The starting design is a 70-residue minibinder that lays two helices, and part of the loop between them, against a mostly helical face of the mannitol repressor MtlR from Celerinatantimonas.

Target sequence: MAEWIDDSEILEKLNQTRSVRGFMLKALEFIEQSIADLVERVFQKDDYAVKYAVTPLLKSSGPLGDVSVRLKLIFGLGIISKEVYQDIELMASLRDQLNNDPQEYQFSDEVLVNELKKLHTLSDVSRAQLANIIPLEEIAPSNQTIYQAQQEKVIHSIWILSVITLYQSLHPSNSLLKD

Starting binder: SEKERSREAKRIELFYLKWELEFLRELYKIFKSSGSTSPSILEFLQKQSDEVEKDIEEVEREIEEEEEEE

Here is the predicted structure of the unmutated complex.
Amino acid sequence: MAEWIDDSEILEKLNQTRSVRGFMLKALEFIEQSIADLVERVFQKDDYAVKYAVTPLLKSSGPLGDVSVRLKLIFGLGIISKEVYQDIELMASLRDQLNNDPQEYQFSDEVLVNELKKLHTLSDVSRAQLANIIPLEEIAPSNQTIYQAQQEKVIHSIWILSVITLYQSLHPSNSLLKD
Amino acid sequence: SEKERSREAKRIELFYLKWELEFLRELYKIFKSSGSTSPSILEFLQKQSDEVEKDIEEVEREIEEEEEEE
């Protein structure tokens, strides 16, 4: 498919994000577009039932116009695994929380680290790194700024790698879609 | 002294930078040993490692310069 966004472009765009809010919005833009593309591919087959029953459902005003519903559809059809479904649901929930909360979060905040640990795309090496985070209050006050800046950078990179792995699982050739 | 405190802060920064570099190198090794890892991910990890190496060299230079001033 000529419409797949290159991995290096996604990595560059995610690396350019400066805030947790900005990262989550950008990551889900890529993921949600991939979900829409997968749903569209499901209905490219010539079938009377698809044309007459399904196409009206896919319109933005129809019951399948919502991304959350589309996600459930591709999971229910067996196109994505339970692990992929759960990871996308986790990220969508985080975006919604951040949109409804005026507080600015850091990647090193415990709430964000705890959610990152739940991702199935998290490598064992990354998981070990997150387990080795030292609470900021245990760091000498004069070193806390340096330590926190370093941890922000590391945790941001772990998020990027976990998300690109999740994004790759939505590629038509890597999905469970058999065509 | 103030200069000794400055050098100690830089030694702490150097410790965390070396820790980050080791982590990035371990990630690179894990992703490279997987047969399915895209070249773009490996390039990203190498770029992040290069930036950390550059930061390490700068901090080491700053420590050496402060030691020579005394």
């Amino acid at each position: 498919m000529a419409e797949w966004i290159d991995d290096s472009e996604i990595l560059e765009k995610l690396n350019q994000t400066r805030s947790v809010r900005g990262f989550m919005l950008k990551a889900l833009e890529f993921i949600e577009q991939s979900i829409a593309d997968l749903v569209e591919r499901v209905f490219q087959k010539d079938d009377y039932a698809v044309k007459y029953a399904v196409t009206p459902l896919l319109k933005s005003s129809g019951p399948l116009g919502d991304v959350s519903v589309r996600l459930k559809l591709i999971f229910g059809l067996g196109i994505i695994s339970k692990e992929v479904y759960q990871d996308i649901e986790l990220m969508a929930s985080l975006r919604d929380q951040l949109n409804n909360d005026p507080q600015e979060y850091q990647f090193s905040d415990e709430v964000l680290v705890n959610e990152l640990k739940k991702l199935h795309t998290l490598s064992d090496v990354s998981r070990a790194q997150l387990a080795n985070i030292i609470p900021l209050e245990e760091i000498a006050p004069s070193n806390q700024t340096i330590y926190q800046a370093q941890q922000e950078k590391v945790i941001h990179s772990i998020w990027i790698l976990s998300v690109i792995t999740l994004y790759q699982s939505l590629h038509p050739s890597n999905s469970l879609l058999k065509d | 002294s103030e200069k000794e405190r400055s050098r100690e802060a830089k030694r702490i920064e150097l410790f965390y930078l070396k820790w980050e570099l080791e982590f990035l190198r371990e990630l690179y090794k894990i992703f490279k040993s997987s047969g399915s890892t895209s070249p773009s991910i490996l390039e990203f990890l190498q770029k992040q490692s290069d930036e950390v190496e550059k930061d390490i060299e700068e901090v080491e230079r700053e420590i050496e310069e402060e030691e020579e001033e005394e």

The structures and binding effects described here all come from computation, with nothing measured at the bench.

Along the binder's first helix, I12, E13 and Y16 lie against the target's N143, I146, Y147 and Q150. Binder E20 hydrogen bonds to target Q150 and forms a salt bridge with target K153. Further along, binder F23 nestles among the target's V125, S126, Q129, V154 and I158, and the binder's E26, L27 and I30 gather around that same V125. The loop contributes a hydrogen bond from S38 to target D7. On the second helix, S40 also meets target D7, while I41, F44 and L45 cover a largely nonpolar target patch that includes L11, I160, L161 and I164. Binder D55 pairs with target K153.

The first variant is L17V. Once it is made, the binder is predicted to grip the target more loosely than the starting design does. Leucine at this spot on the first helix only grazes target Q150, and so does valine, so the contacts don't explain the loss. One possibility is that valine, which branches right next to the backbone, sits less comfortably in the helix. The starting design remains the incumbent, the best so far and the base for the next mutation.

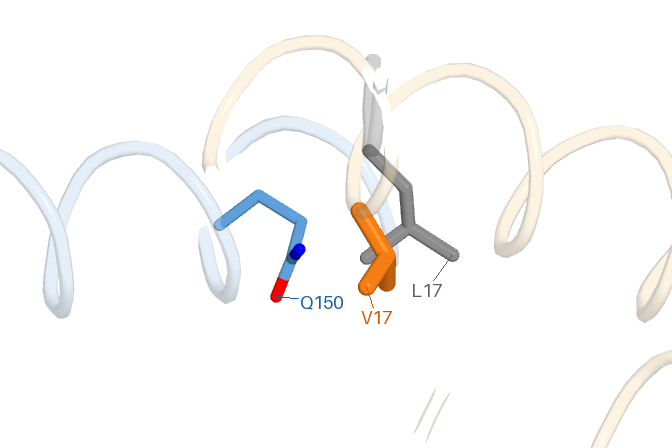
L17V beside target Q150, with the old side chain in gray, the new one in orange and the target residue in blue. Here and below, any dashes link polar atoms that lie close in one sampled model; a bond that most other predictions lack is treated as absent in the text.

With F44W, the binder grips the target better in the model. The phenylalanine on the second helix rests against the target's L11, N15, I160 and L161. Tryptophan keeps the nonpolar partners and reaches target S157, though contact with N15 drops away. The larger ring probably covers this greasy patch more fully. F44W is carried forward.

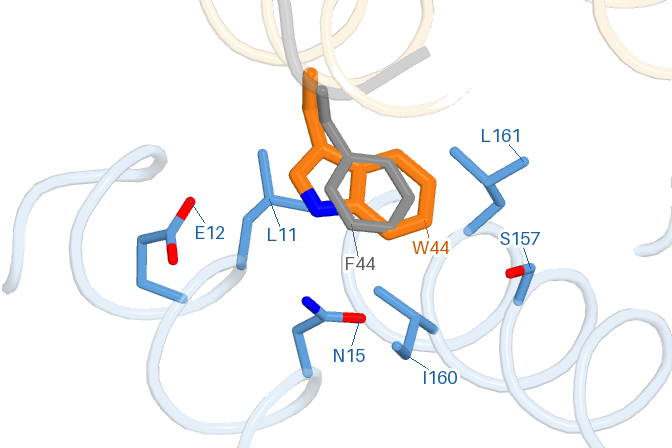
F44W among the target's L11, E12, N15, S157, I160 and L161.

Introducing S40A increases the predicted affinity over the F44W incumbent. Serine here touches target D7 and hydrogen bonds to target S8. Alanine gives up the hydrogen bond but lies against both residues, and binder W44 regains its contact with target N15. A hydrogen bond that competes with water is often worth little, and alanine favors a helix more than serine does, which may account for the gain. The incumbent is now F44W/S40A.

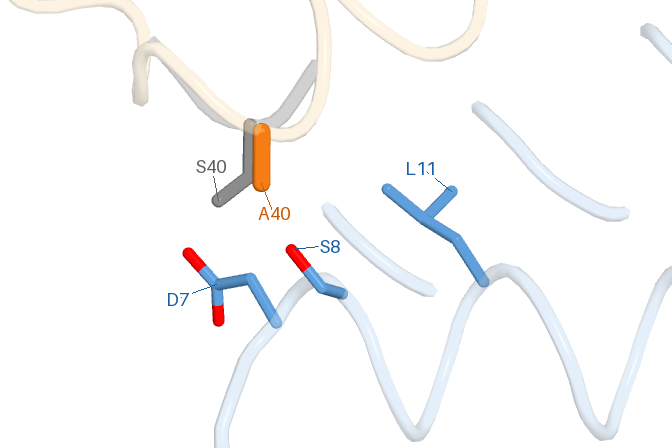
S40A with the target's D7, S8 and L11.

If F23A is tested, it is expected to come out far behind the incumbent. The phenylalanine ring spans target V125, S126 and Q129 on one side and V154 and I158 on the other. With only a methyl group in its place, the binder can no longer be positioned reliably on the target, so there are no new contacts to describe. That suggests the ring is an anchor for the whole interface, and F23 stays.

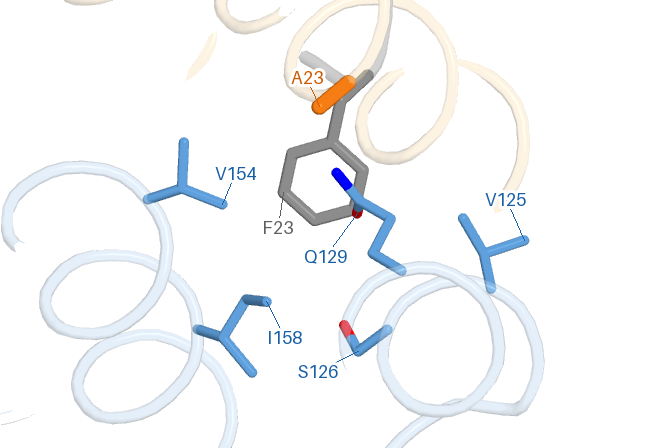
F23A with the target's V125, S126, Q129, V154 and I158.

What Q48M does, basically, is reduce predicted binding. Glutamine on the second helix just brushes target N15. Methionine brushes both N15 and S157 without settling against either, and binder E20 loses its close packing with target Q150. A nonpolar side chain may gain too little beside these polar residues to be worth having. The mutation is dropped.

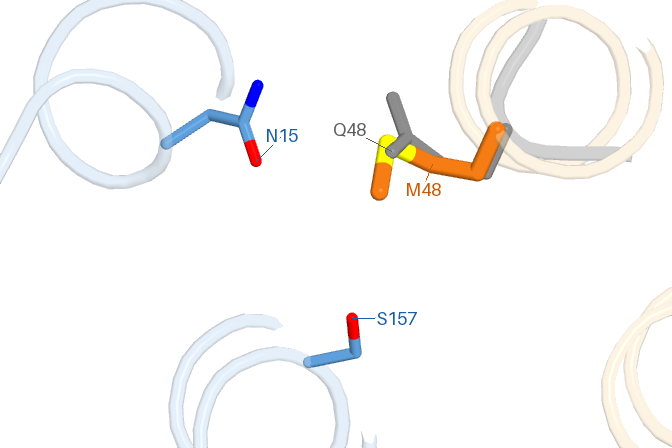
Q48M near the target's N15 and S157.

In the model, E20Y renders the binder less sticky toward the target. In the incumbent, the glutamate lies against target Q150, K153 and V154, hydrogen bonding to the glutamine and pairing with the lysine's positive charge. Tyrosine keeps only V154 of those and finds a hydrogen bond to target S157, while binder Y16 picks up a backbone hydrogen bond with Q150. In this background the new bonds apparently fail to repay what is lost, so E20 is retained.

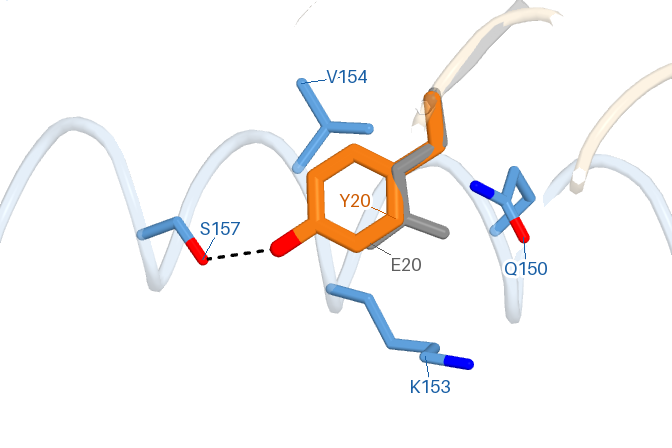
E20Y with the target's Q150, K153, V154 and S157.

Once F31W is made, the binder is expected to hold the target about as tightly as the incumbent does. Either ring, late in the first helix, leans on target L161. The extra bulk finds no new partner, which fits the flat result, and the phenylalanine stays.

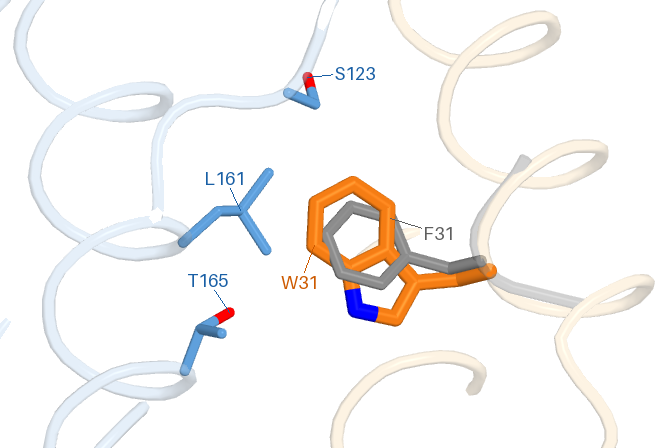
F31W with the target's S123, L161 and T165.

With L17M, the modelled grip is about the same. Methionine skims target Q150 just as leucine does, and binder W44 loses touch with target N15 at no evident cost. Methionine is comfortable in helices, so this is compatible with a backbone explanation for valine's result. The incumbent is unchanged.

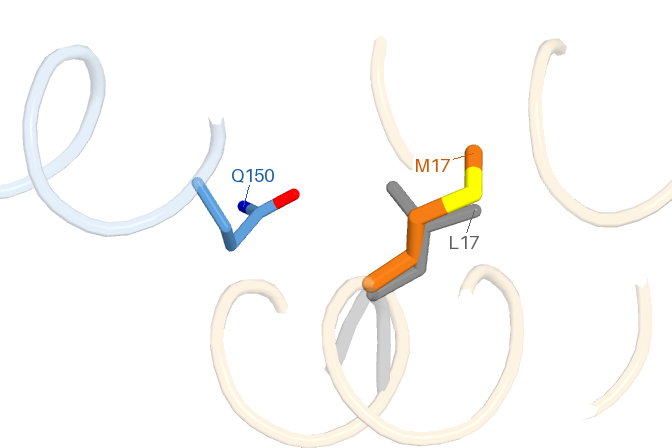
L17M beside target Q150.

Introducing E20D sharply decreases the computed affinity. Aspartate has the same charge on a side chain one carbon shorter, and it keeps only the contact with target V154. The hydrogen bond to target Q150 and the salt bridge to target K153 both disappear. Elsewhere, binder W19 settles against target N132 and binder W44 leaves target N15. The likely lesson is that the charge helps only if it can reach its partners. Glutamate stays.

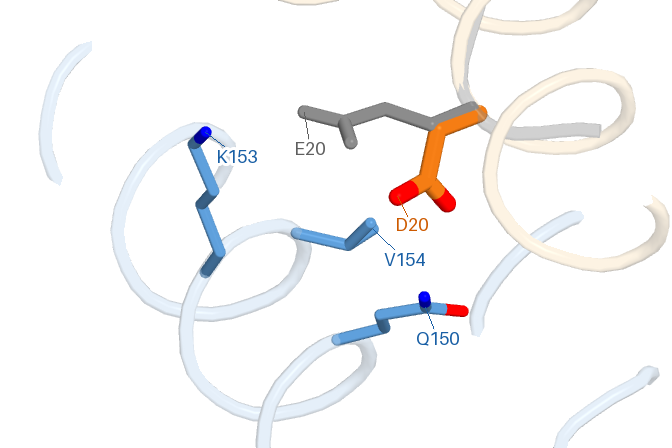
E20D with the target's Q150, K153 and V154.

Put E20P to the test and the prediction is that it lands well behind the incumbent, by a large margin. Proline also keeps target V154 while losing the bonds to Q150 and K153. Binder Y16 comes off target Q150 and binder L27 off target L161, although binder F31 gains target S123. Proline lacks the backbone NH that a helix needs, so distortion of the first helix plausibly adds to the damage. This variant is discarded.

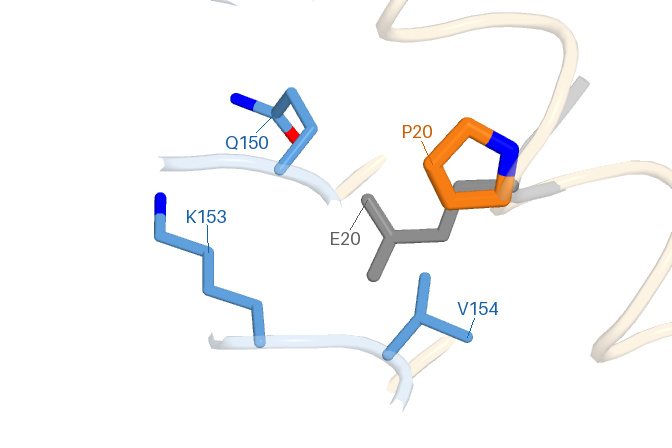
E20P alongside target residues Q150, K153 and V154.

What E13T does, by the calculation, is leave binding as it was. Glutamate rests against target I146, whereas the shorter threonine hardly reaches it. This contact near one end of the interface seems to contribute little, and the incumbent keeps E13.

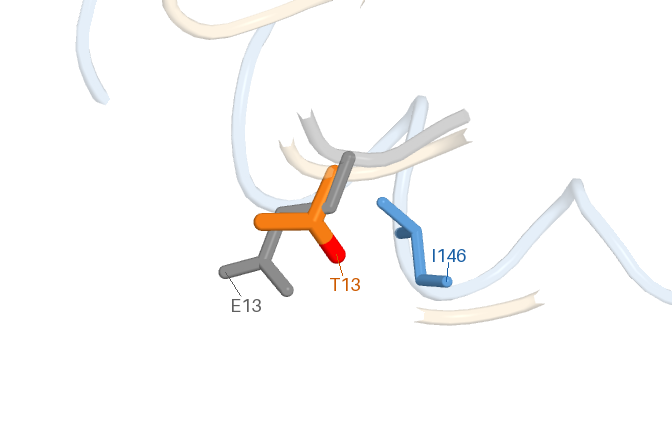
E13T beside target I146.

As modelled, E20W makes the binder far less sticky. Tryptophan still lies against target Q150, K153 and V154, but makes neither glutamate's hydrogen bond nor its salt bridge. Binder I12 gains target I146, binder W19 gains target Q129, and binder Y16 forms a backbone hydrogen bond with Q150, while binder L27 loses target L161. Touching the same residues is apparently no substitute for polar bonds at this position, and the bulky ring may also shift the helix. E20 is kept.

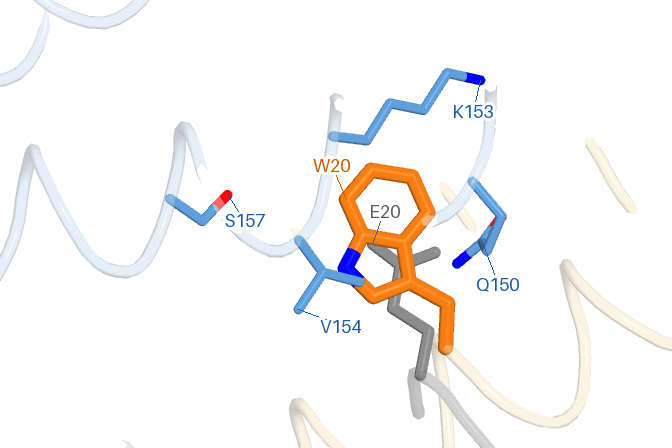
E20W with the target's Q150, K153, V154 and S157.

Once L17N is in place, the predicted grip is about as tight as the incumbent's. Leucine's glancing contact with target Q150 goes, and asparagine finds no lasting partner, which suggests that contact is dispensable. Asparagine is not a good helix former either, so valine's penalty may have more to do with its branched shape than with helix preference alone. Leucine stays.

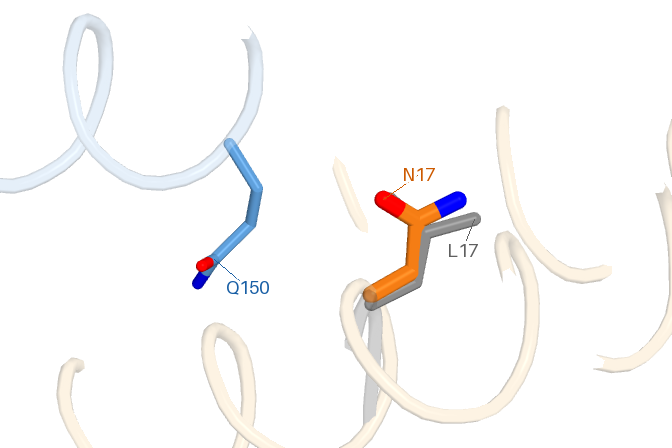
L17N with target Q150.

With I12M, the binder is computed to grip about the same. Both side chains sit against target N143, and binder E20 loses its close packing with target Q150 without a noticeable net effect. A polar partner like asparagine probably has little reason to prefer one of these nonpolar shapes. The mutation is not adopted.

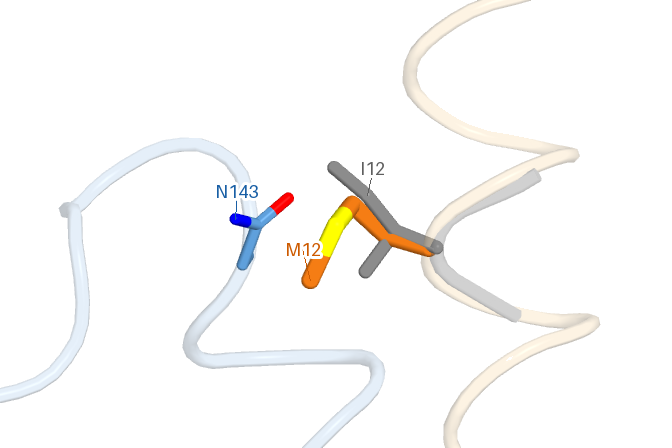
I12M beside target N143.

Introducing W19L leaves the predicted affinity essentially unchanged. Tryptophan only skirts target Q129 and N132, and leucine makes no consistent contact. Binder I12 gains target I146, while binder E20 loses its hydrogen bond to target Q150 and its packing against Q150 and V154. Its salt bridge to target K153 survives, hinting that the charge pair is the more valuable part of what E20 does. The incumbent is still F44W/S40A.

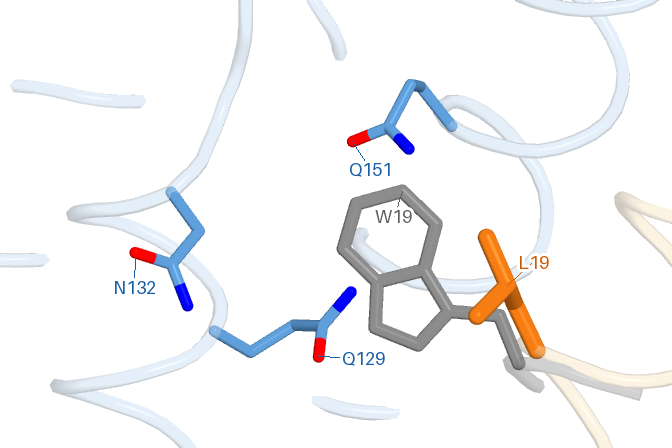
W19L with the target's Q129, N132 and Q151.

If I30Y is tested, it is expected to come out ahead of the incumbent. Isoleucine, late in the first helix, touches only target V125. Tyrosine keeps that contact and extends to S123 in the adjoining target loop, while binder L45 loses contact with target L161. A long aromatic side chain with a polar tip plausibly suits this boundary between nonpolar and polar surface. The incumbent becomes F44W/S40A/I30Y.

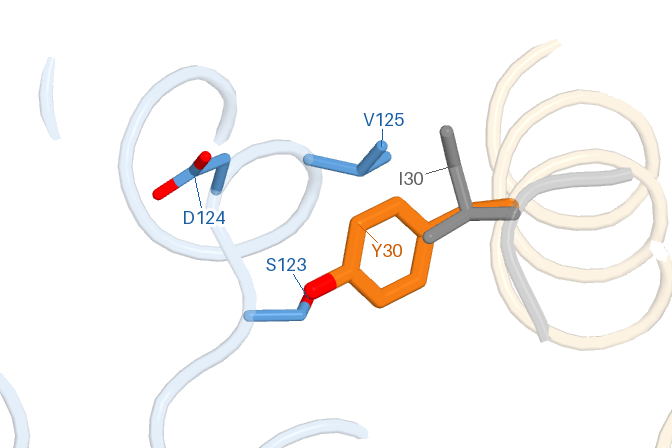
I30Y with the target's S123, D124 and V125.

What E20Y does when made on this new incumbent is leave predicted binding about where it was. Tyrosine again gives up the salt bridge to target K153 and the hydrogen bond to target Q150, touches V154 and hydrogen bonds to S157. This time it also stays against Q150. That retained contact may be why a mutation that cost binding earlier is now neutral, though the contacts don't show how binder Y30 would bring this about. With no gain, E20 remains.

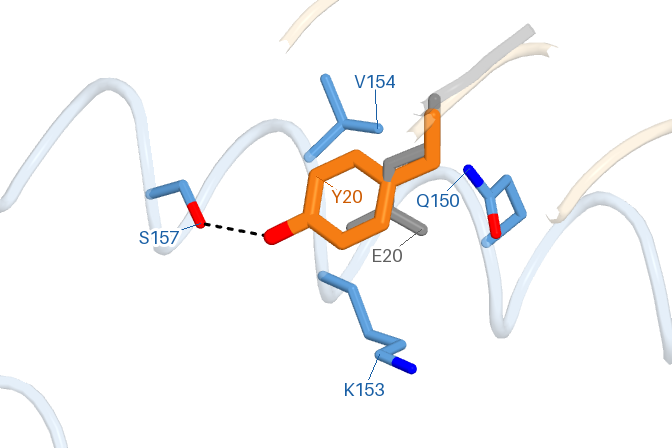
E20Y, made on the design carrying I30Y, with the target's Q150, K153, V154 and S157.

In the prediction, L17A renders the binder no more or less sticky. Alanine has the same faint contact with target Q150 as leucine. Removing most of the side chain costs nothing evident, so valine's result is unlikely to reflect a simple loss of bulk. The incumbent stands.

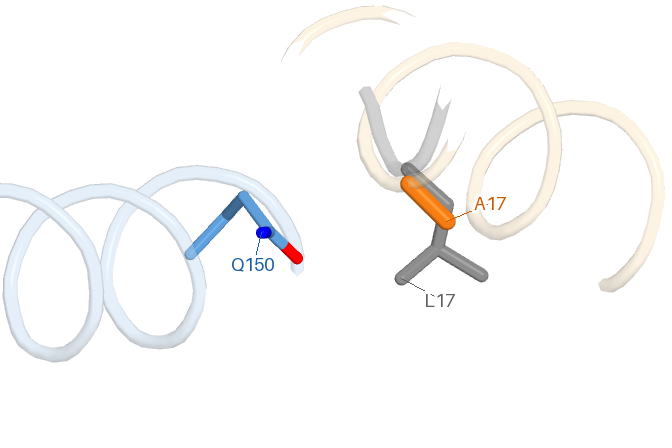
L17A beside target Q150.

The best design overall is I30Y/S40A/F44W. It is predicted to bind far better than the starting design, and its interface is modelled with confidence.

Final binder: SEKERSREAKRIELFYLKWELEFLRELYKYFKSSGSTSPAILEWLQKQSDEVEKDIEEVEREIEEEEEEE

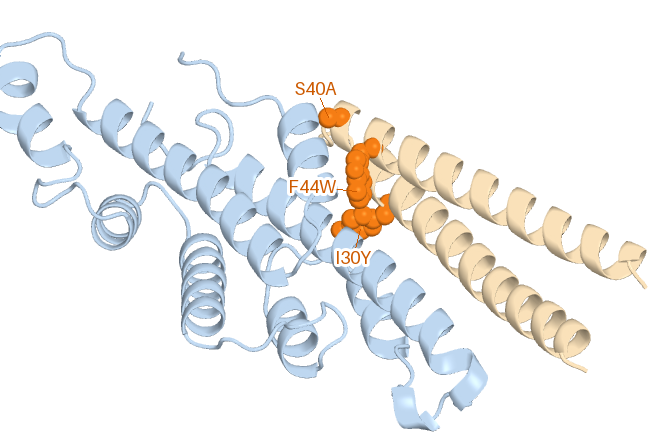
The whole final complex, with the target in pale blue, the binder in pale orange and the side chains that differ from the start as orange spheres.

What the predictions favor against this face of MtlR is aromatic coverage of its nonpolar patches, plus a well-placed negative charge. Keep the binder's F23 between target V125 and V154/I158. Use tryptophan at binder position 44 over target L11, I160 and L161, tyrosine at 30 to span target V125 and S123, and alanine at 40 against target D7 and S8. At binder position 20, glutamate has both the charge and the length to engage target K153 and Q150. Tyrosine, which makes a hydrogen bond of its own, matches it only in the design carrying Y30.

The predictions argue most strongly against cutting binder F23 down to alanine or putting aspartate, proline or tryptophan at 20, and they also disfavor methionine at 48 and valine at 17. Binder positions 12, 13, 19 and 31 tolerate the substitutions tried, as does 17 apart from valine, but none of those changes improves predicted binding. A larger ring seems to pay where it keeps the existing nonpolar contacts and reaches new target surface without giving up an important polar bond.